Scientist: The target is a bacterial YbjN domain-containing protein, or possibly one domain of it, and the design is a 93-residue minibinder.

Target: MITDFLHKCGDTDKEFVSENEWWVVSGSVKVQIFLTNMEENAELVVAANLFPYPEQNAEVNAYVLKLNGTLKLKGVSFGIRNQHLILSYIRPVQGLDPGELEWIIASIAVIADEYDDFLIEKFKL

Starting binder: SAAAERRLGLILKVIRLLLEIAHRHARENGDPDARVTIYLRPRDDPSAPWERRTFRPADPDVVPEADAWVRDYAARPPDPVSRMRRLKLPRRQ

This is the structural model for those sequences.
Amino acid sequence: MITDFLHKCGDTDKEFVSENEWWVVSGSVKVQIFLTNMEENAELVVAANLFPYPEQNAEVNAYVLKLNGTLKLKGVSFGIRNQHLILSYIRPVQGLDPGELEWIIASIAVIADEYDDFLIEKFKL
Amino acid sequence: SAAAERRLGLILKVIRLLLEIAHRHARENGDPDARVTIYLRPRDDPSAPWERRTFRPADPDVVPEADAWVRDYAARPPDPVSRMRRLKLPRRQ
Repeated sequence: MITDFLHKCGDTDKEFVSENEWWVVSGSVKVQIFLTNMEENAELVVAANLFPYPEQNAEVNAYVLKLNGTLKLKGVSFGIRNQHLILSYIRPVQGLDPGELEWIIASIAVIADEYDDFLIEKFKL
Repeated sequence: SAAAERRLGLILKVIRLLLEIAHRHARENGDPDARVTIYLRPRDDPSAPWERRTFRPADPDVVPEADAWVRDYAARPPDPVSRMRRLKLPRRQ
């Protein structure tokens, strides 16, 4: 599942901080990993774009906000960033170990795979 | 500087974690020849080409090799063309 991570990134739709940004590809899911700052209190962000979302849809927004509140997303949240609907997880870098990071990446990938096509079909996106 | 070493330490910590995950995956799949490619680019020059290096996560030396590569990359002087441009900028411009 994680065999192809740490790929080149150069996409026009990414927020750029080059030395602290990585991409992982697992199957069809492209997962971005980046740091919020370069200080000791840095947080690691793991995120995936689900689909382009240039114009907000009130029904979609309400639906994903309810999903965020269900406690079923393993700490993963829906959001909007760079004109995309995204999934993300954020935590401090301090104390992070490989098993925890792998679990976060896998959780993002599973949830993205579960909801990507479903949301597109349900709301005719 | 201490700030620069701290920033490098954070980058290397994340790279080490990703290499350890790739190693575990390679072992679980029985694939000792699995590969991981890391891409680097100067923070202040988004037009610079990505420099890349491929590692075998099952290599017992992979972490010190990646560490040395990233440290060497971070210690390189600015591109010669960029240095020439900085030296030639007029003060009134």

What is the site like?

Colleague: It is a hydrophobic patch around the target's Trp22, Met38 and Leu101, bordered by acidic residues. The binder's first helix lies across it. All structures and outcomes here are computed, with each effect resting on a model's rating of the interface rather than a measurement.

Scientist: Take binder arginine 7 to leucine with arginine 43 to isoleucine. Arg7 rests on the target's Met38, and Arg43 forms a salt bridge with its Glu19.

Colleague: By the model, this mutant is less likely to bind than the starting design, which remains the running best. It has no reliable pose. Isoleucine cannot form that salt bridge, but either substitution could be responsible.

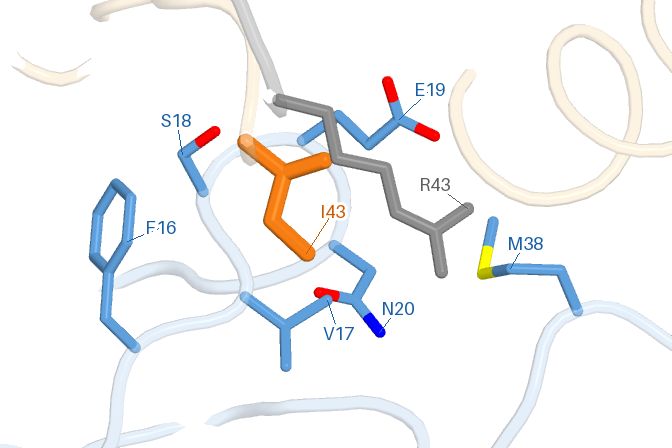
Arginine 43 to isoleucine, overlaid on the earlier pose near the target's Glu19, with the old side chain gray, the new one orange and target residues blue. These views use one predicted model apiece and draw its polar contacts as dashes; the text follows the consensus of the predictions, so the two can differ.

Scientist: What about valine 14 to phenylalanine? This helix residue sits against the target's Trp22 and Leu44.

Colleague: The predicted chance of binding falls, and the model cannot place the binder with confidence. The ring is probably too bulky for the space valine fills.

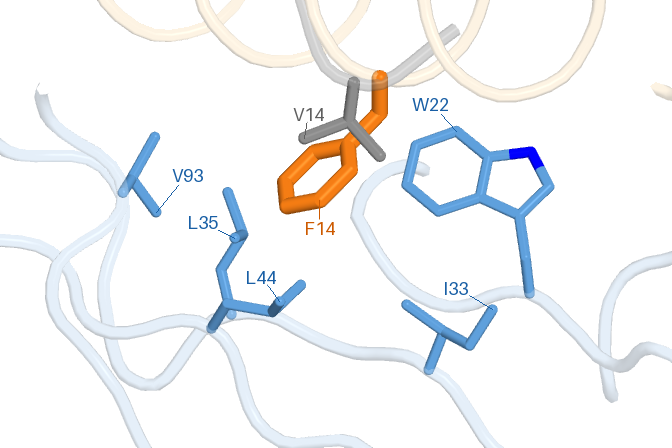
Valine 14 to phenylalanine, near the target's Trp22, Leu35 and Leu44.

Scientist: Suppose valine 14 goes to alanine, and isoleucine 11 to valine. Ile11 touches the target's Glu19, Trp22 and Met38.

Colleague: Binding becomes far less likely in the model, with no dependable pose. Both substitutions remove carbon beside the target's Trp22, which may leave the interface underpacked.

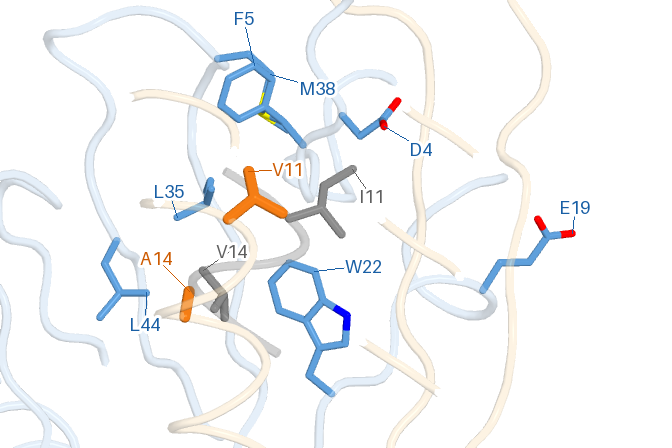
Isoleucine 11 to valine and valine 14 to alanine, near the target's Trp22, Met38 and Leu44.

Scientist: And valine 14 to tyrosine, at that same contact with the target's Trp22 and Leu44?

Colleague: That mutant is less likely to bind, the model says, and its placement is uncertain. As with phenylalanine, crowding is the likely cause.

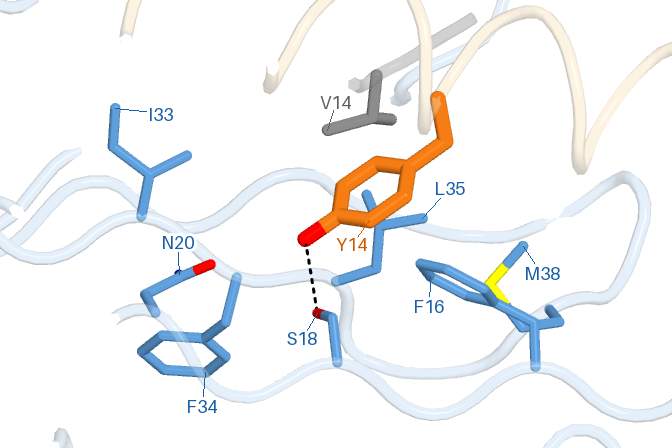
Valine 14 to tyrosine, shown with the target's Ile33, Leu35 and Met38.

Scientist: How about valine 36 to leucine with proline 46 to glutamine? Val36, in the binder's first strand, grazes the target's Phe5, while Pro46, in a loop, has no stable contact.

Colleague: The model finds binding about as likely as before, so neither is kept. The pose moves, Leu36 makes no lasting contact, Gln46 brushes the target's Glu15, and the binder's Ile15 leaves the target's Trp22. These positions seem peripheral.

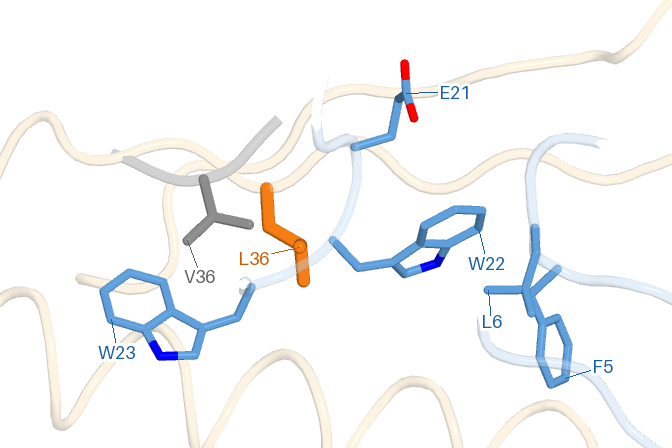
Valine 36 to leucine, near the target's Phe5 and Leu6.

Scientist: What does arginine 7 to leucine do alone, where it lies on the target's Met38?

Colleague: It makes binding less likely by the model, and no convincing pose emerges. Leucine would ordinarily suit a methionine neighbor, so arginine's reach or charge may matter on this acidic target.

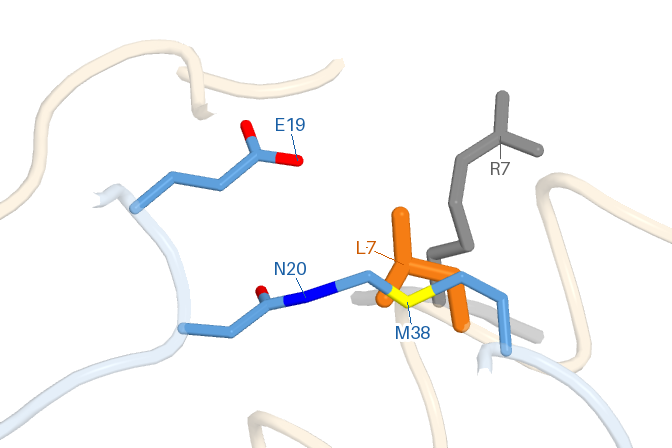
Arginine 7 to leucine, near the target's Glu19, Asn20 and Met38.

Scientist: Consider valine 14 to serine with isoleucine 21 to arginine. Val14 meets the target's Trp22 and Leu44, and Ile21 its Pro98, Leu101 and Glu102.

Colleague: The model rates this one much less likely to bind and settles on no pose. Two hydrophobic contacts turn polar at once, which probably suits the patch poorly, though their effects cannot be separated.

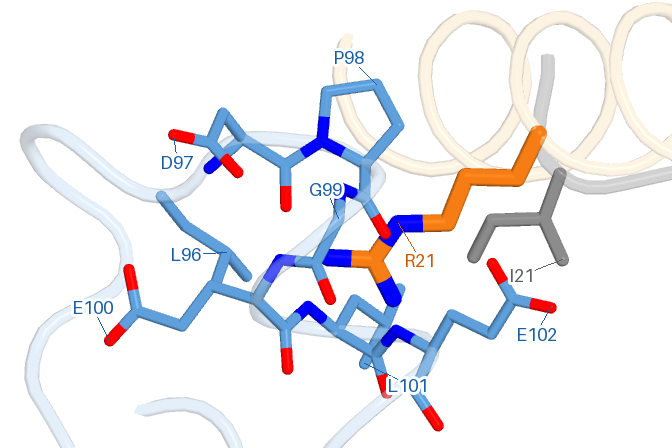
Isoleucine 21 to arginine, overlaid on the earlier pose near the target's Pro98, Leu101 and Glu102.

Scientist: And leucine 10 to phenylalanine with isoleucine 11 to glutamine? Both old residues touch the target's Met38, and Ile11 also reaches its Glu19 and Trp22.

Colleague: Binding is predicted to be less likely, again without a trustworthy pose. Extra bulk at 10 or polarity at 11 could disturb the packing around that methionine.

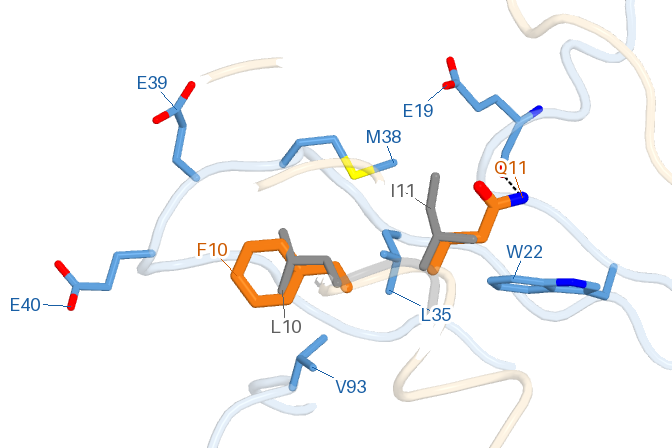
Leucine 10 to phenylalanine and isoleucine 11 to glutamine, near the target's Trp22 and Met38.

Scientist: What of leucine 17 to methionine? Leu17 nestles against the target's Leu96, Asp97, Pro98 and Leu101.

Colleague: The modelled likelihood of binding is essentially unchanged, and leucine stays. Methionine reaches the same residues despite a shift in pose, presumably because it is similarly sized and hydrophobic.

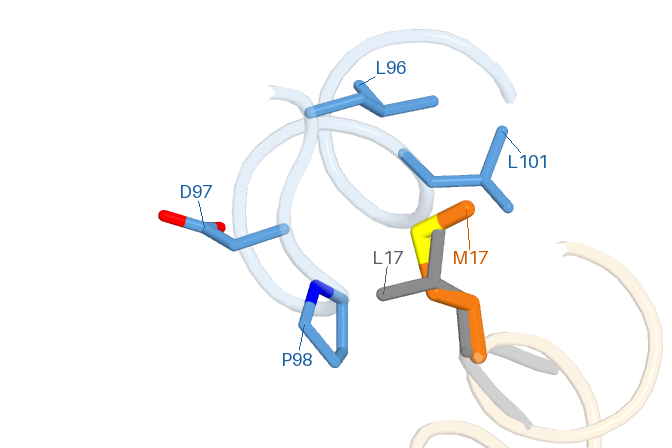
Leucine 17 to methionine, near the target's Leu96, Pro98 and Leu101.

Scientist: Take proline 57 to serine, in a loop, with proline 80 to isoleucine, in the third strand. Neither proline has a steady contact with the target.

Colleague: This mutant is far more likely to bind, by the model, and becomes the running best. The pose shifts, yet neither new residue holds on to the target, so their contacts don't explain it. Replacing proline frees a backbone NH and might let the strand form better, but either substitution could be the cause.

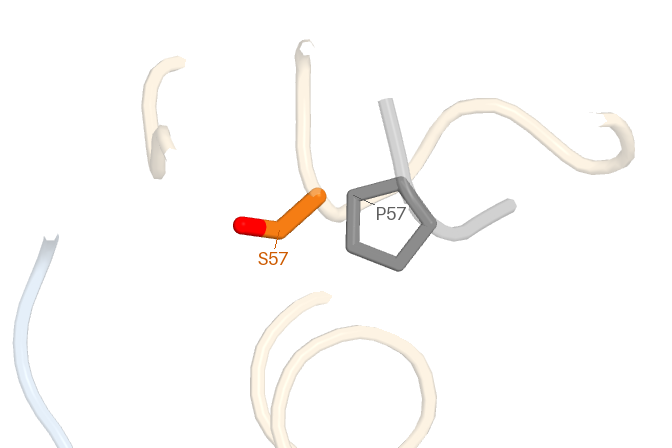
Proline 57 to serine, with no target residue close enough to draw.

Scientist: On that background, what about lysine 13 to arginine with valine 14 to isoleucine? Lys13 touches the target's Val93, and Val14 now meets its Trp22, Leu35 and Leu44.

Colleague: The model makes it less likely to bind than the running best. Arg13 keeps its contact and adds hydrogen bonds to the target's backbone at Val93 and Leu96, while Ile14 retains Trp22 and Leu35 but loses Leu44. A poorer fit at 14 may outweigh the new bonds.

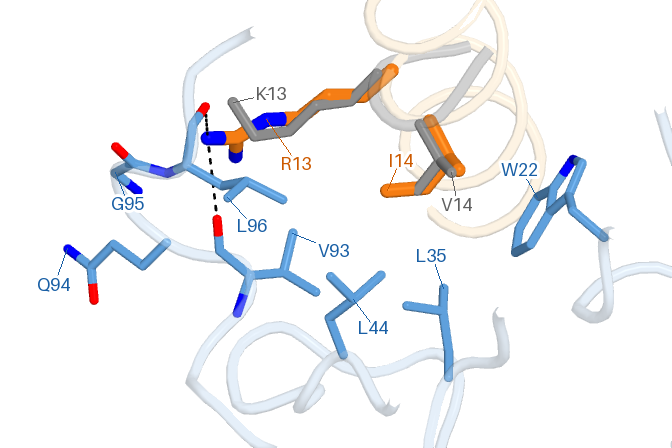
Lysine 13 to arginine and valine 14 to isoleucine, near the target's Trp22, Leu35 and Val93.

Scientist: And proline 77 to phenylalanine, at a loop position with no regular target contact?

Colleague: Predicted binding becomes much more likely, making this the new running best. Phe77 has no stable contact either, but the pose moves. The binder's Ile11 gains the target's Asn20, and its Val81 gains Glu19 and Asn20, while Leu10 loses the target's Glu39 and Val14 loses Leu44. The effect looks indirect, perhaps through reshaping the loop before the third strand.

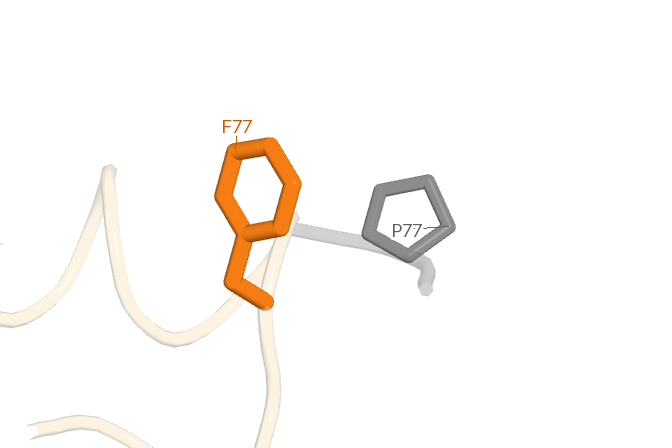
Proline 77 to phenylalanine, with the old binder overlaid on the new pose and no target residue close enough to draw.

Scientist: Consider leucine 17 to histidine with leucine 89 to asparagine. Leu17 lies on the target's Leu96 to Pro98 and Leu101. Leu89, near the binder's end, touches the target's Val24 and Ile105 and pairs backbones with Val25.

Colleague: By the model, binding is far less likely. His17 hydrogen-bonds to the target's Leu96 backbone but loses Leu101, and Asn89 lets go. The binder's Leu87 also loses its backbone bond to the target's Trp23, although its Arg86 picks up Val24 and Val25. Polar residues probably fit these hydrophobic spots badly, though neither is isolated here.

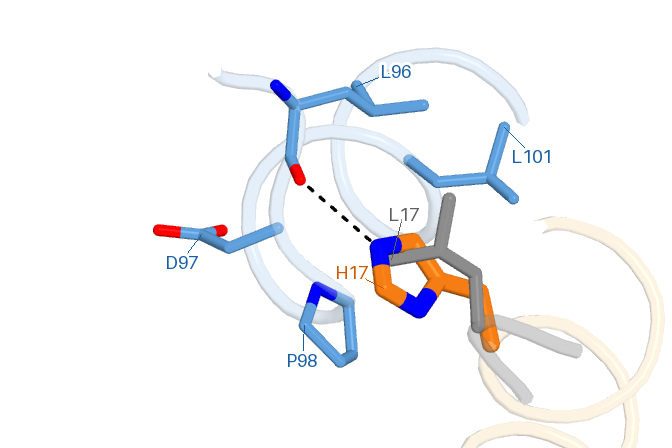
Leucine 17 to histidine, near the target's Leu96, Pro98 and Leu101.

Scientist: What about arginine 83 to lysine, in the third strand, against the target's Glu21?

Colleague: It is about equally likely to bind in the model, so arginine stays. Lysine keeps the contact, suggesting either long, positive side chain serves.

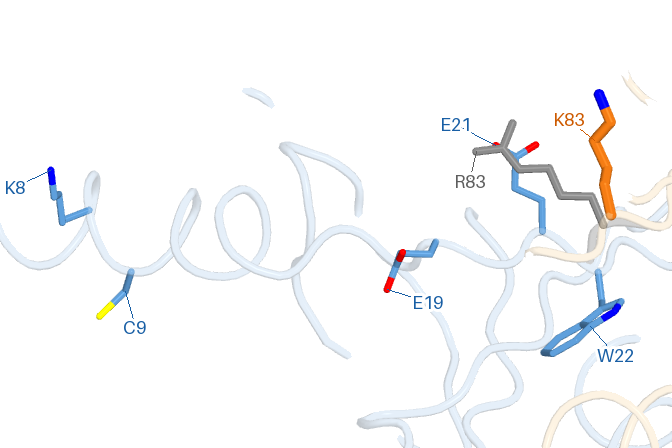
Arginine 83 to lysine, near the target's Glu19 and Glu21.

Scientist: And arginine 7 to methionine with leucine 18 to phenylalanine? Arg7 touches the target's Met38, and Leu18 its Trp22 and Leu101.

Colleague: The computed chance of binding drops sharply, and the pose is unresolved. Lost charge at 7, crowding at 18, or both could account for it.

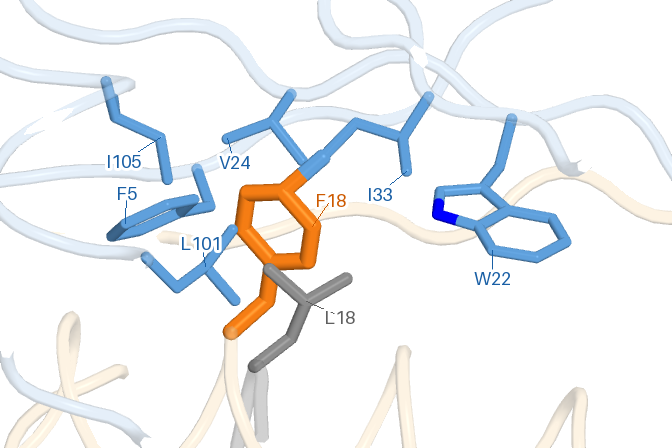
Leucine 18 to phenylalanine, near the target's Trp22, Val24 and Leu101.

Scientist: How does arginine 7 to leucine fare on the present running best, where Arg7 still meets the target's Met38?

Colleague: It is much less likely to bind, according to the model. Leucine keeps that contact, but the pose shifts. The binder's Arg6 loses the target's Glu39, its Ser82 loses packing against Trp22, and its Val14 trades Leu35 for Leu44. Arginine may help position the helix, though its own contact doesn't show how.

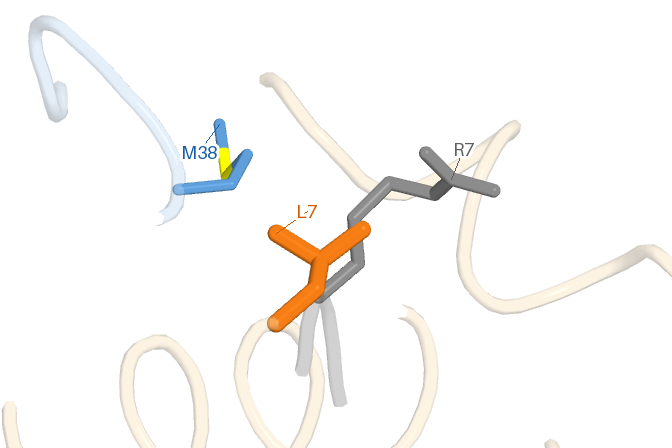
Arginine 7 to leucine, beside the target's Met38.

Scientist: Take leucine 18 to tryptophan with lysine 88 to glutamine. Leu18 sits on the target's Trp22 and Leu101, while Lys88 just brushes its Val25.

Colleague: The model puts binding as far less likely. Trp18 meets the target's Val24 instead, and Gln88 only skims Val25 to Gly27. The binder's Leu87 loses its backbone bond to the target's Trp23. An oversized ring is a plausible cause, but the other substitution may contribute.

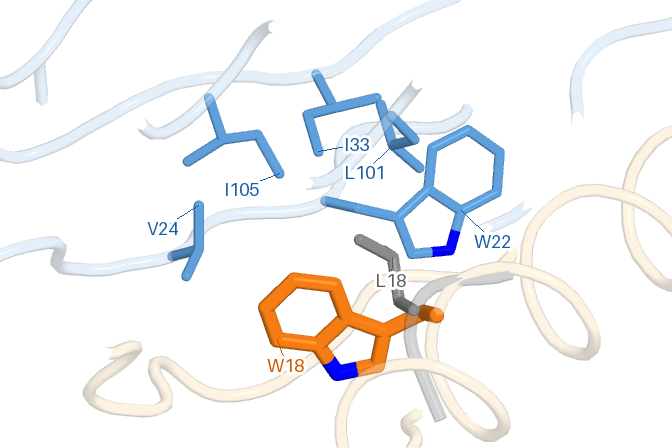
Leucine 18 to tryptophan, near the target's Trp22, Val24 and Leu101.

Scientist: What about isoleucine 11 to alanine with leucine 17 to valine? Ile11 touches the target's Asn20, Trp22 and Met38, and Leu17 its Leu96 to Pro98 and Leu101.

Colleague: That mutant is less likely to bind, by the model. Ala11 hardly reaches those partners, Val17 loses the target's Asp97, and nearby contacts rearrange. The shorter side chains probably fill the surface less well.

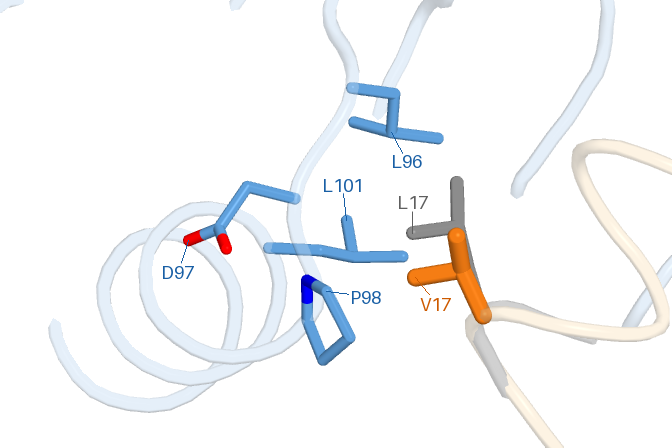
Leucine 17 to valine, near the target's Leu96, Asp97, Pro98 and Leu101.

Scientist: And valine 14 to isoleucine with valine 81 to phenylalanine? Val14 contacts the target's Trp22 and Leu35, and Val81 its Glu19 and Asn20.

Colleague: Binding comes out less likely in the prediction. Ile14 keeps both partners, while Phe81 retains only the target's Glu19, whose salt bridge passes from the binder's Arg43 to Arg41. Added bulk at either position might be responsible.

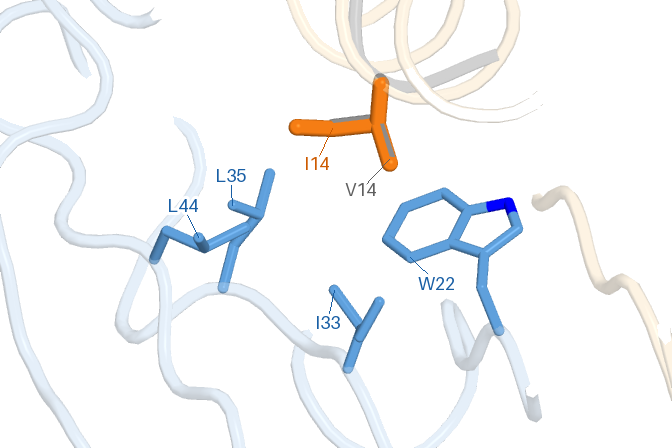
Valine 14 to isoleucine, near the target's Trp22, Leu35 and Leu44.

Scientist: Which design is best overall?

Colleague: The one carrying proline 57 to serine, proline 77 to phenylalanine and proline 80 to isoleucine. The model finds it far more likely to bind than the starting design and is confident of its interface.

Final binder: SAAAERRLGLILKVIRLLLEIAHRHARENGDPDARVTIYLRPRDDPSAPWERRTFRSADPDVVPEADAWVRDYAARFPDIVSRMRRLKLPRRQ

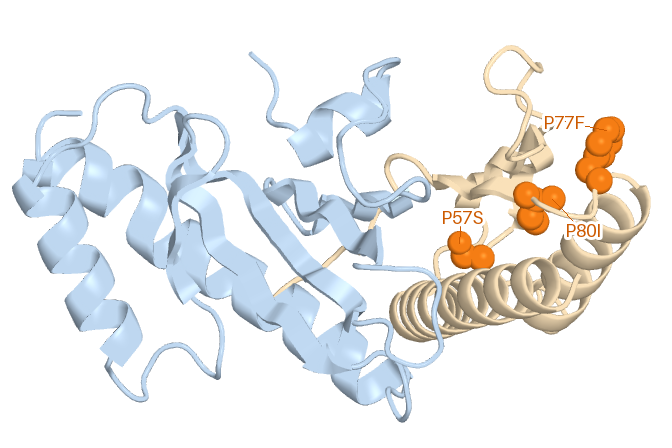
The final complex, with the target pale blue, the binder pale orange and side chains that differ from the start as orange spheres.

Scientist: So what does this target want from a binder?

Colleague: The predictions favor a helix with snug aliphatic side chains. On the binder, Leu10 and Ile11 cover the target's Met38, Val14 and Leu18 meet its Trp22, and Leu17 and Ile21 cover its Pro98 and Leu101. Position 14 does best as valine, while 17 accepts leucine or methionine.

They also favor positive residues around the rim. The binder's Arg6, Arg24 and Arg43 pair with the target's Glu39, Glu102 and Glu19, respectively. Arginine is preferred to leucine at 7, and lysine or arginine serves at 83.

Alongside the helix, binder residues 82 to 89 form backbone hydrogen bonds along the target's Asn20 to Val25, with Leu87 and Leu89 adding hydrophobic packing. The large predicted gains come from replacing prolines that make no steady contact themselves, including those just before this stretch.

The predictions argue against aromatic rings at 14 and, less certainly because those substitutions come in pairs, against rings at 18 and smaller or polar residues on the helix's hydrophobic face.